The target is a CobQ/CobB/MinD/ParA nucleotide binding domain-containing protein from Aeromicrobium: MPDLAAPLIATADELLLDDALRWCAAVGAVPDVAPDLTGTRRSWRRASAVIVGEDLAGDLARAALPRREHVLLLAREPSQWWPDAVALGAVAVCGPDEEDRILEALAAALDGRGEACLVSMVGGSGGVGASTLAVVLGLAAQRRGLRSLLFDADPLGGGLELLMGAERAEGLRWHDFDATHGRLSAGSLADVLPVHHGVSTLSWDRSSTTLLPAAVPSVLTAAVRGFDLVVADVPRHLDESGADIVGRSVLTVLVVAEDVCGVGAARHVLDRLQQMASSIVVVTVSRAGGIGPAAVSDALGLPVLARHRVDRRVRAAVDRGMGPGRSRAARRTATALLDTLGLEKA

The starting design is a minibinder of 90 residues: MSRNERMEREYKRLIKKATKLIANPLAPTLRVLRKIRKQIRELQRFIEKYADAPKSLRWMLRHSKYLIYELKKKLRRLERRYREAERRKR

This is the structural model for those sequences.
């Protein structure tokens, strides 16, 4: 018996079954098949969605099955079956020729119902450590049992996969995506991405430089449905794609070096972010002989959520491909961010 | 284990692999092309092995034939993309 939330096809009609199987294949799902009430009862609660054939609709309606979401009644004459559809709690009664409606309903059911917290990480200046903090946050979420995705929006950067030590991990990179994949499900995305230390990554092939593909909006939509946390590493120049990602984020984290040049550069980035972001918090990065977080707060007019310290030993380990260390300071910063987002242990 | 139970188990394993190849975005590489061709062959063998299946299980054979059709369609698209990518290198 599968642990996965497979869709259920409840019908004994061979023609309806063949159609439903075809629709499940089109959305990448492997269904369970039940030709009667007994088999339907066994899978009813666990199924991600239920396609009920008209041949079983009456029996199932009278069976007092627990009410559930994502029930679709498949009938040649839909108007005849609406009482059974109401009794079953069906979201729709569709004819077999209404493929687009059926596929949309199945895709929605397979994507789940929750939306991830989408967080943008933006550095106020170059080399400030925003990408490293993004990785630390993703790892911290994973340690809480949350499903996290690192979303690398910088084709010209050092690459999130290198920071993770994931450059040889199996999976798709940005250049593998096609703008025409409008039906990309959350489950399909999670299955094709590289995973390292339990964190999914979407990043660039280290051997090439490309622009973000037109698929970014559809990939991002699938990501927020399939994960608990999506951390986007967004370049500070905030081109069209970067601005769109920030505008969709529940929180934008501006990472600011604690020196005069860092604050000055960050002010320019902040002016842009205030035009698009819903909520902005500051994380400062300490500098030897620097101005401290209070001065950064005063200069930018924003409270500092956390003070992050970049350990030279962590940096050296990343340069050798060993990933970010287990710095206590980095974990405290990540914890503060997760708490601000309300992301509790799963 | 009965032959019917074995058929159902083999079916679920094969369909899981096939539907992922059909639905997922795939890079046009020789490795991916070989993977799709292998999956087609495995589905064909499944159909041949269980050609005498009882009526109650024949839908698995029909579905497997449909999946072969979809995999062949995807294979042709990826082969074109592969050839185009190789032409650009020349």
């Amino acid at each position: 018996m599968p642990d996965l939330a497979a869709p259920l096809i409840a019908t004994a009609d061979e023609l309806l079954l063949d159609d439903a199987l075809r629709w499940c294949a089109a959305v990448g799902a492997v269904p369970d098949v039940a030709p009667d009430l007994t088999g339907t009862r066994r899978s009813w609660r666990r199924a991600s969605a239920v396609i009920v054939g008209e041949d079983l609709a009456g029996d199932l309606a009278r069976a007092a099955l627990p009410r559930r979401e994502h029930v679709l009644l498949l009938a040649r004459e839909p108007s005849q079956w609406w009482p059974d559809a109401v009794a079953l709690g069906a979201v729709a009664v569709c004819g077999p020729d209404e493929e687009d409606r059926i596929l949309e309903a199945l895709a929605a059911a397979l994507d789940g119902r929750g939306e991830a917290c989408l967080v943008s990480m933006v550095g106020g200046s170059g080399g400030v450590g925003a990408s490293t903090l993004a990785v630390v946050l993703g790892l911290a979420a994973q340690r809480r049992g949350l499903r996290s995705l690192l979303f690398d929006a910088d084709p010209l950067g050092g690459g999130l996969e290198l920071l993770m030590g994931a450059e040889r991990a199996e999976g798709l990179r940005w250049h593998d995506f096609d703008a025409t994949h409008g039906r990309l499900s959350a489950g399909s995305l999670a299955d094709v991405l590289p995973v390292h230390h339990g964190v999914s990554t979407l990043s660039w092939d280290r051997s090439s430089t490309t622009l973000l593909p037109a698929a970014v909006p559809s990939v991002l939509t699938a990501a927020v449905r399939g994960f608990d946390l999506v951390v986007a590493d967004v370049p500070r120049h905030l081109d069209e794609s970067g601005a769109d990602i920030v505008g969709r984020s529940v929180l934008t984290v501006l990472v600011v070096a604690e020196d005069v040049c860092g604050v000055g550069a960050a002010r320019h980035v902040l002016d842009r972010l205030q035009q698009m972001a819903s909520s902005i918090v500051v994380v400062t990065v300490s500098r030897a002989g620097g101005i401290g977080p209070a001065a950064v707060s005063d200069a930018l007019g924003l409270p500092v959520l956390a003070r992050h310290r970049v350990d030279r030993r962590v940096r050296a380990a990343v340069d050798r491909g060993m990933g970010p260390g287990r710095s206590r300071a980095a974990r405290r910063t990540a914890t503060a961010l997760l708490d601000t987002l309300g992301l509790e242990k799963a | 284990m009965s032959r019917n139970e074995r058929m159902e188990r083999e079916y679920k394993r094969l369909i899981k692999k096939a539907t992922k190849l059909i639905a997922n975005p795939l890079a046009p590489t020789l490795r991916v092309l070989r993977k799709i061709r292998k999956q087609i062959r495995e589905l064909q063998r499944f159909i041949e092995k269980y050609a005498d299946a009882p009526k109650s299980l024949r839908w698995m054979l029909r579905h497997s034939k449909y999946l072969i059709y979809e995999l062949k369609k995807k294979l042709r698209r990826l082969e074109r993309r592969y050839r185009e990518a190789e032409r650009r290198k020349r």

The site has two parts. In one, a target helix bearing Asp18, Leu21, Arg22 and Ala25 runs into a loop around Val30, facing binder helices 1 and 3. In the other, target Leu172, Phe177, Leu184, Ser188, Asp191 and Val192 receive the end of binder helix 1 and the loop after it. Every structure and every effect on binding described here is a computed prediction, not a measurement.

Round 1 puts histidine in place of Lys20, which forms a salt bridge with target Asp191, and isoleucine in place of His63, which rests on target Leu21. For this variant, the predicted strength of binding shrinks. It cannot be placed reliably on the target, so no contacts explain the loss, and the starting design remains the running best.

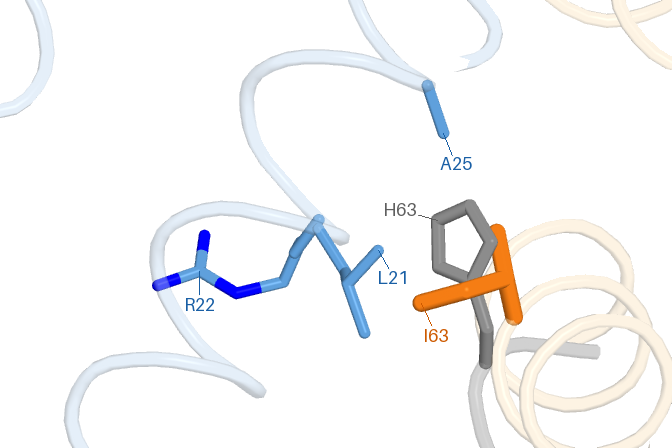
Isoleucine in place of His63 near target Leu21, Arg22 and Ala25, with the old side chain gray, the new one orange and target residues blue. The close-ups each come from a single predicted structure, whose polar contacts are dashed; the description keeps to bonds found in a majority of the models.

Round 2 tries alanine in place of Lys20, leucine in place of Lys35 and arginine in place of Gln39. Lys20 pairs with target Asp191, while the other two, on helix 2, have no steady partner. The binder bearing these substitutions is predicted to stick far better than the running best, and all three carry forward.

The binder shifts its seat. Ala20 lies against target Ser188 and Asp191, Leu35 meets target Glu170 and Leu172, and Arg39 forms a salt bridge with that glutamate. Binder Pro25 also gains a backbone hydrogen bond to target Asp178. A closer fit and a newly engaged helix 2 may both help, but their shares cannot be separated.

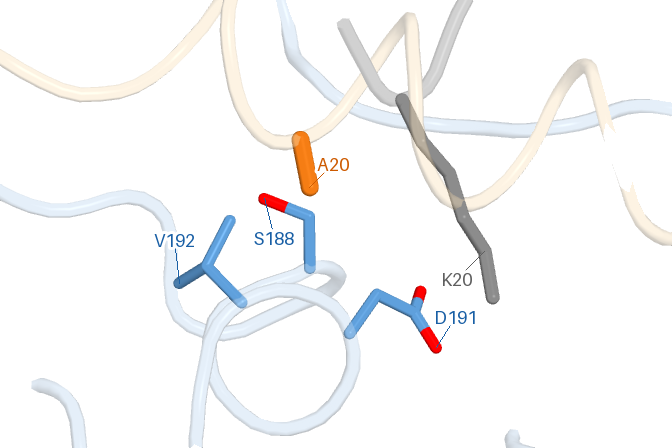
Alanine in place of Lys20, with target Ser188, Asp191 and Val192.

Round 3 has glutamine in place of Pro25, tyrosine in place of Thr29 and asparagine in place of Lys38. The proline nestles against target Asp178 and Gly182 through Leu184, the threonine hydrogen-bonds to target Asp176, and the lysine pairs with target Glu170. Should the binder carry all three, its affinity is expected to fall sharply.

Gln25 keeps the backbone bond but covers less of the target loop, Tyr29 trades its hydrogen bond for contact with target His175, and Asn38 only grazes the glutamate. The loss probably reflects several anchors weakening together.

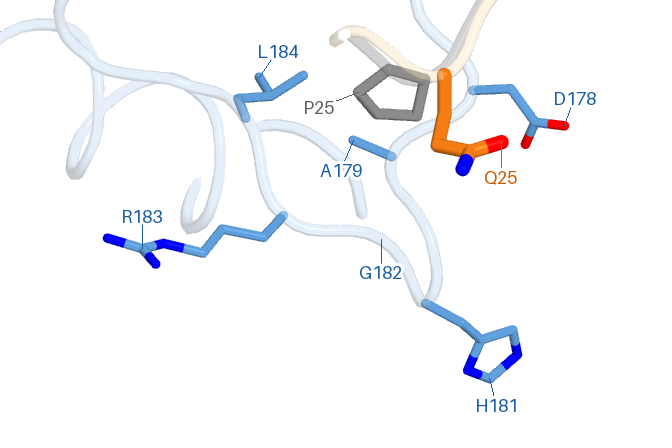
Glutamine in place of Pro25, with target Asp178, Gly182, Arg183 and Leu184.

Round 4 makes one substitution, valine in place of Ala20, which sits against target Ser188 and Asp191. Grafting it onto the running best greatly loosens the modelled grip. Valine keeps both neighbours and adds target Val192, while binder Lys16 loses its salt bridge to target Asp3. A side chain that branches next to the backbone likely fits this close approach poorly, and it also suits a helix less well than alanine.

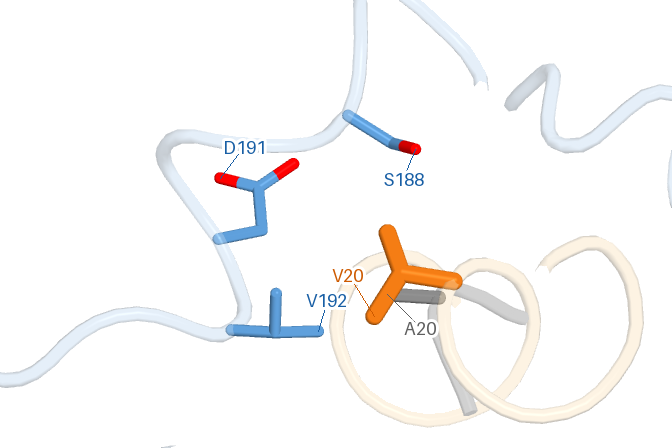
Valine in place of Ala20, with target Ser188, Asp191 and Val192.

Round 5 puts alanine in place of Ile15, a helix 1 residue touching target Val30. For the Ala15 variant, the computed strength of binding grows, and it becomes the running best. Alanine still reaches that valine, and binder Tyr11 and Thr19 now do too, although a few other contacts lapse. Trimming the side chain may let the helix settle more comfortably on the target loop.

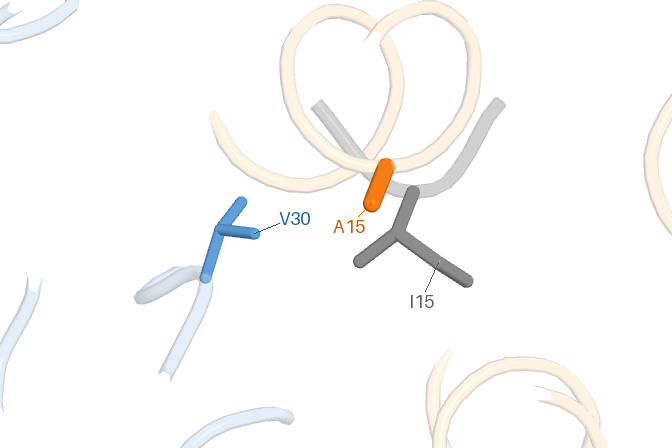
Alanine in place of Ile15, beside target Val30.

Round 6 combines leucine in place of Tyr11, phenylalanine in place of Ala20 and glutamine in place of Tyr66. Tyr11 touches target Val30, and Ala20 touches target Ser188, Asp191 and Val192. Tyr66 lies across target Leu21 and Arg22 and hydrogen-bonds to target Asp18. The binder bearing this set is predicted to stick worse than the running best.

Phe20 reaches target Phe177 and Leu189, but Leu11 and Gln66 find no lasting partner. Any benefit from the new ring may be outweighed by losing both tyrosines, or its bulk may itself be a cost.

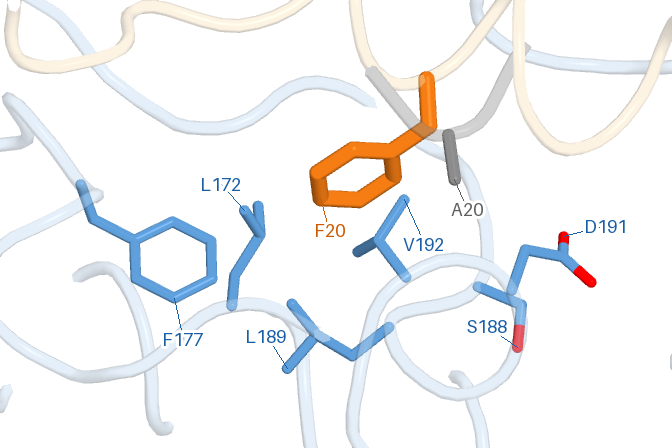
Phenylalanine in place of Ala20, with target Phe177, Ser188, Leu189 and Val192.

Round 7 changes helix 3, with lysine in place of Arg62, which pairs with target Glu14, and valine in place of Glu70, which lies on target Ala25 and Ala26. Should the binder carry both, its predicted affinity holds about steady, and neither is kept. Lys62 gives up the salt bridge and leans on target Leu21, while Val70 retains target Ala25. That bridge appears dispensable, or else the new packing makes up for it.

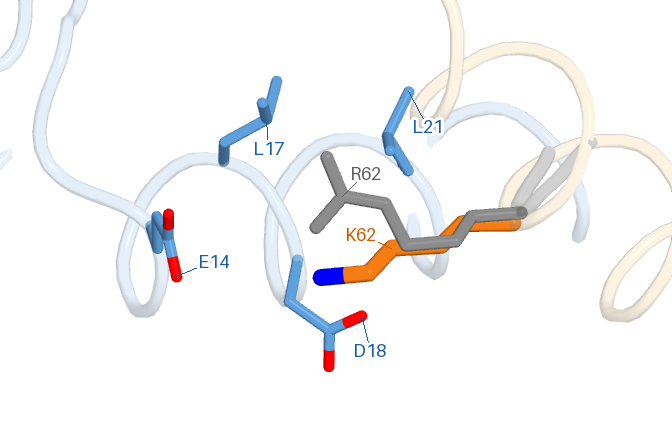
Lysine in place of Arg62, with target Glu14, Leu17, Asp18 and Leu21.

Round 8 tries proline in place of the binder's Leu21, which touches target Val192, and phenylalanine in place of Tyr66, whose hydroxyl bonds to target Asp18. Grafting the pair onto the running best leaves its computed grip essentially unchanged, so it is set aside. The binder shifts, and Pro21 has no steady contact. Phe66 still covers target Asp18, Leu21 and Arg22, suggesting that the ring matters more than the hydroxyl.

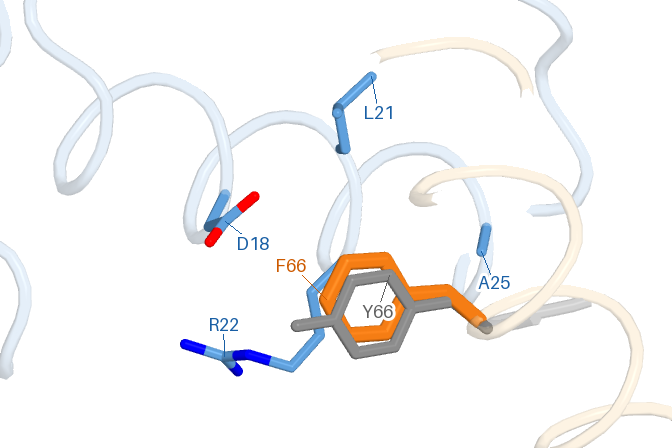
Phenylalanine in place of Tyr66, with target Asp18, Leu21, Arg22 and Ala25.

Round 9 puts leucine in place of Ile22, which rests on target Gly28 near the end of binder helix 1. For this variant, the predicted strength of binding shrinks. Leucine only brushes target Ala25 and Gly28. Glycine offers bare backbone to its neighbour, and isoleucine's shape probably meets that surface better, although the two side chains are equal in size.

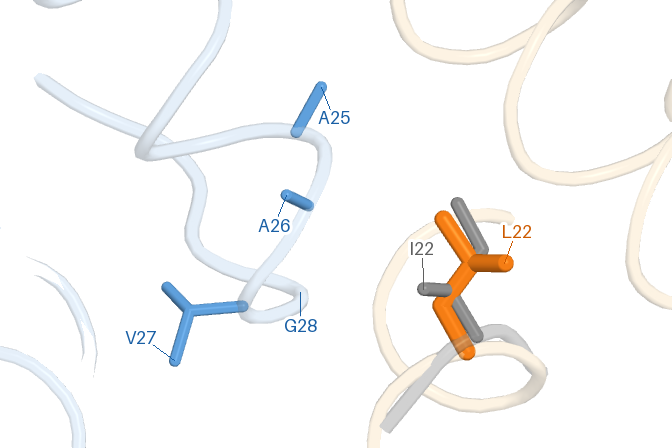
Leucine in place of Ile22, with target Ala25 through Gly28.

Round 10 brings phenylalanine in place of His63 and valine in place of Leu67. Both old residues touch target Ala25, and the histidine also meets target Leu21 and Pro31 and hydrogen-bonds to the backbone of target Ala29. The binder bearing this pair is predicted to stick better than the running best, and replaces it.

Phe63 loses the hydrogen bond but adds target Cys24 and Val30, while Val67 stays on target Ala25. A better fit to this nonpolar patch is plausible, though neither substitution is tested alone.

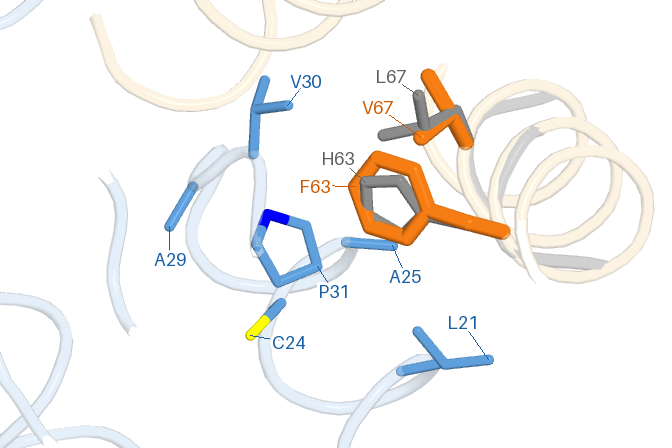
Phenylalanine in place of His63 and valine in place of Leu67, with target Leu21, Cys24, Ala25, Val30 and Pro31.

Round 11 tests methionine in place of Lys16, the salt-bridge partner of target Asp3. Should the binder carry it, its affinity is expected to hold steady, and lysine stays. Met16 lies against target Val30 and Asp191 instead, perhaps offsetting the lost charge pair.

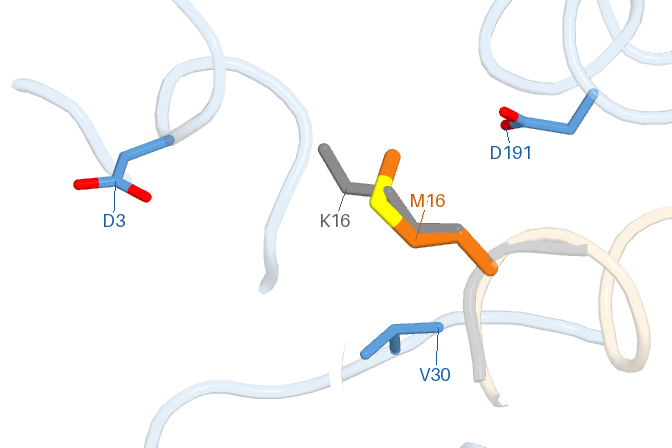
Methionine in place of Lys16, with target Asp3, Val30 and Asp191.

Round 12 has lysine in place of Glu48, histidine in place of Phe63 and leucine in place of Ala85. Only Phe63 has steady contacts, on the patch between target Leu21 and Pro31. Grafting these onto the running best leaves its modelled grip about the same, and none is adopted.

His63 regains its bond to target Ala29, and the other two remain uninvolved. Either ring therefore seems acceptable, which cautions against crediting phenylalanine alone for round 10.

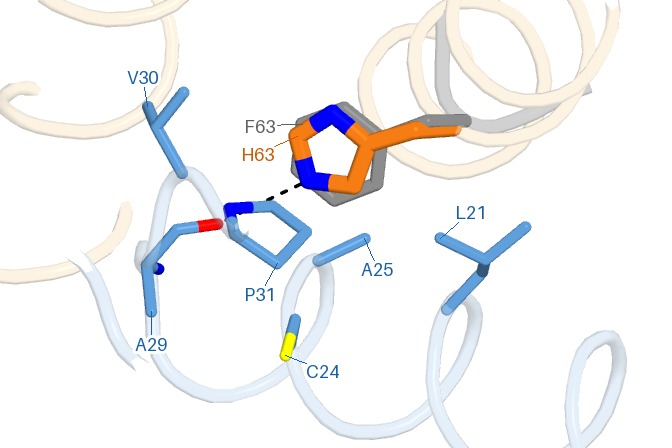
Histidine in place of Phe63, with target Leu21, Ala25, Ala29 and Pro31.

Round 13 puts glutamate in place of Arg9, arginine in place of Lys16 and glutamate in place of Arg45. Of the old residues, only Lys16 engages the target, at Asp3. For this variant, the computed strength of binding persists, and the running best stands. Arg16 moves to target Asp191 without forming a salt bridge. Neither glutamate makes steady contact, which likely explains why the charge reversals are tolerated.

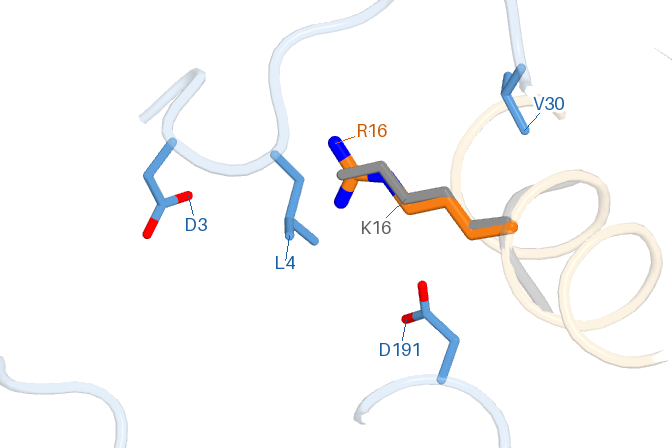
Arginine in place of Lys16, with target Asp3, Leu4, Val30 and Asp191.

Round 14 again uses arginine in place of Lys16, the partner of target Asp3, now with arginine in place of Lys65, which has no regular contact. The binder bearing both is predicted to stick about as well as the running best, which is retained. Here Arg16 keeps the salt bridge and also touches target Asp191, while Arg65 stays free. Similar outcomes with and without the bridge suggest that it contributes little.

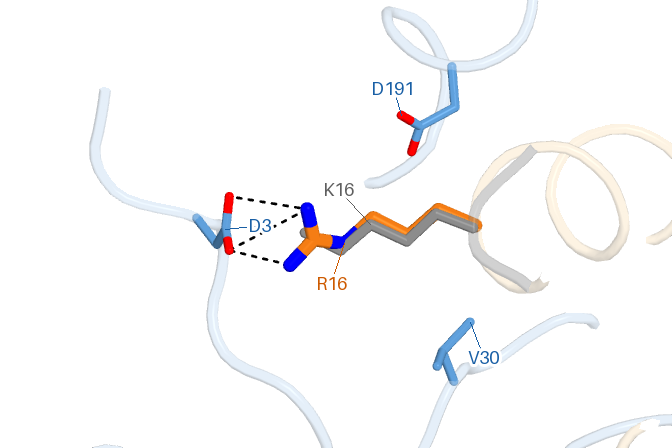
Arginine in place of Lys16, with target Asp3, Val30 and Asp191.

Round 15 tries arginine in place of the binder's Leu21, leucine in place of Asn24 and isoleucine in place of Tyr66. The old leucine touches target Val192, the asparagine hydrogen-bonds to target Ser188 and the backbone of Ser185, and the tyrosine covers target Asp18, Leu21 and Arg22. Should the binder carry these, its affinity is predicted to fall.

Arg21 still reaches target Val192. Leu24 finds nonpolar neighbours in target Leu184, Leu189 and Val192 but cannot make the hydrogen bonds, and Ile66 loses target Asp18. The missing bonds and the missing ring are both plausible causes.

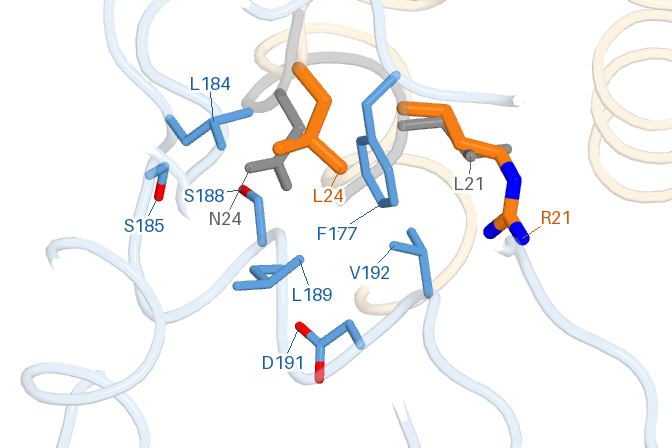
Leucine in place of Asn24 and arginine in place of binder Leu21, with target Leu184, Ser185, Ser188, Leu189 and Val192.

The best design overall comes from round 10: MSRNERMEREYKRLAKKATALIANPLAPTLRVLRLIRKRIRELQRFIEKYADAPKSLRWMLRFSKYVIYELKKKLRRLERRYREAERRKR

It differs from the start by Ala15, Ala20, Leu35, Arg39, Phe63 and Val67. Its predicted binding is far stronger, and its interface is modelled with confidence.

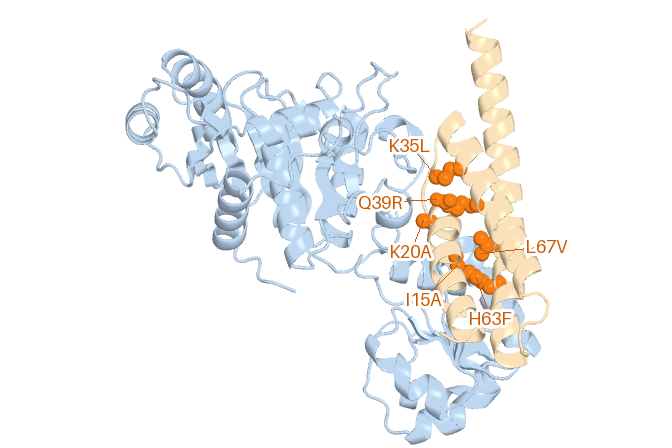
The final complex, with the target pale blue, the binder pale orange and side chains that differ from the start as orange spheres.

Against this target, the predictions favor a binder whose helix 1 can lie close, with alanine at positions 15 and 20 and isoleucine at 22 against target Gly28. In the following loop they favor Asn24, Pro25 and Thr29, which hydrogen-bond to target Ser185, Ser188, Asp178 and Asp176. On helix 2 they favor nonpolar Leu35 beside target Leu172 and positive side chains at 38 and 39 facing target Glu170. Helix 3 does well with a ring at 63, either phenylalanine or histidine, alongside valine at 67 and an aromatic residue at 66. The evidence for the loop and for helices 2 and 3 comes from grouped substitutions, so it is less sure for any one position.

Binder positions 16, 62 and 70 appear tolerant. The clearest things to avoid are valine at 20 and leucine at 22. More tentatively, the predictions disfavor other large residues at 20, removing the rings at 11 and 66, and trading the loop's hydrogen bonds for nonpolar bulk.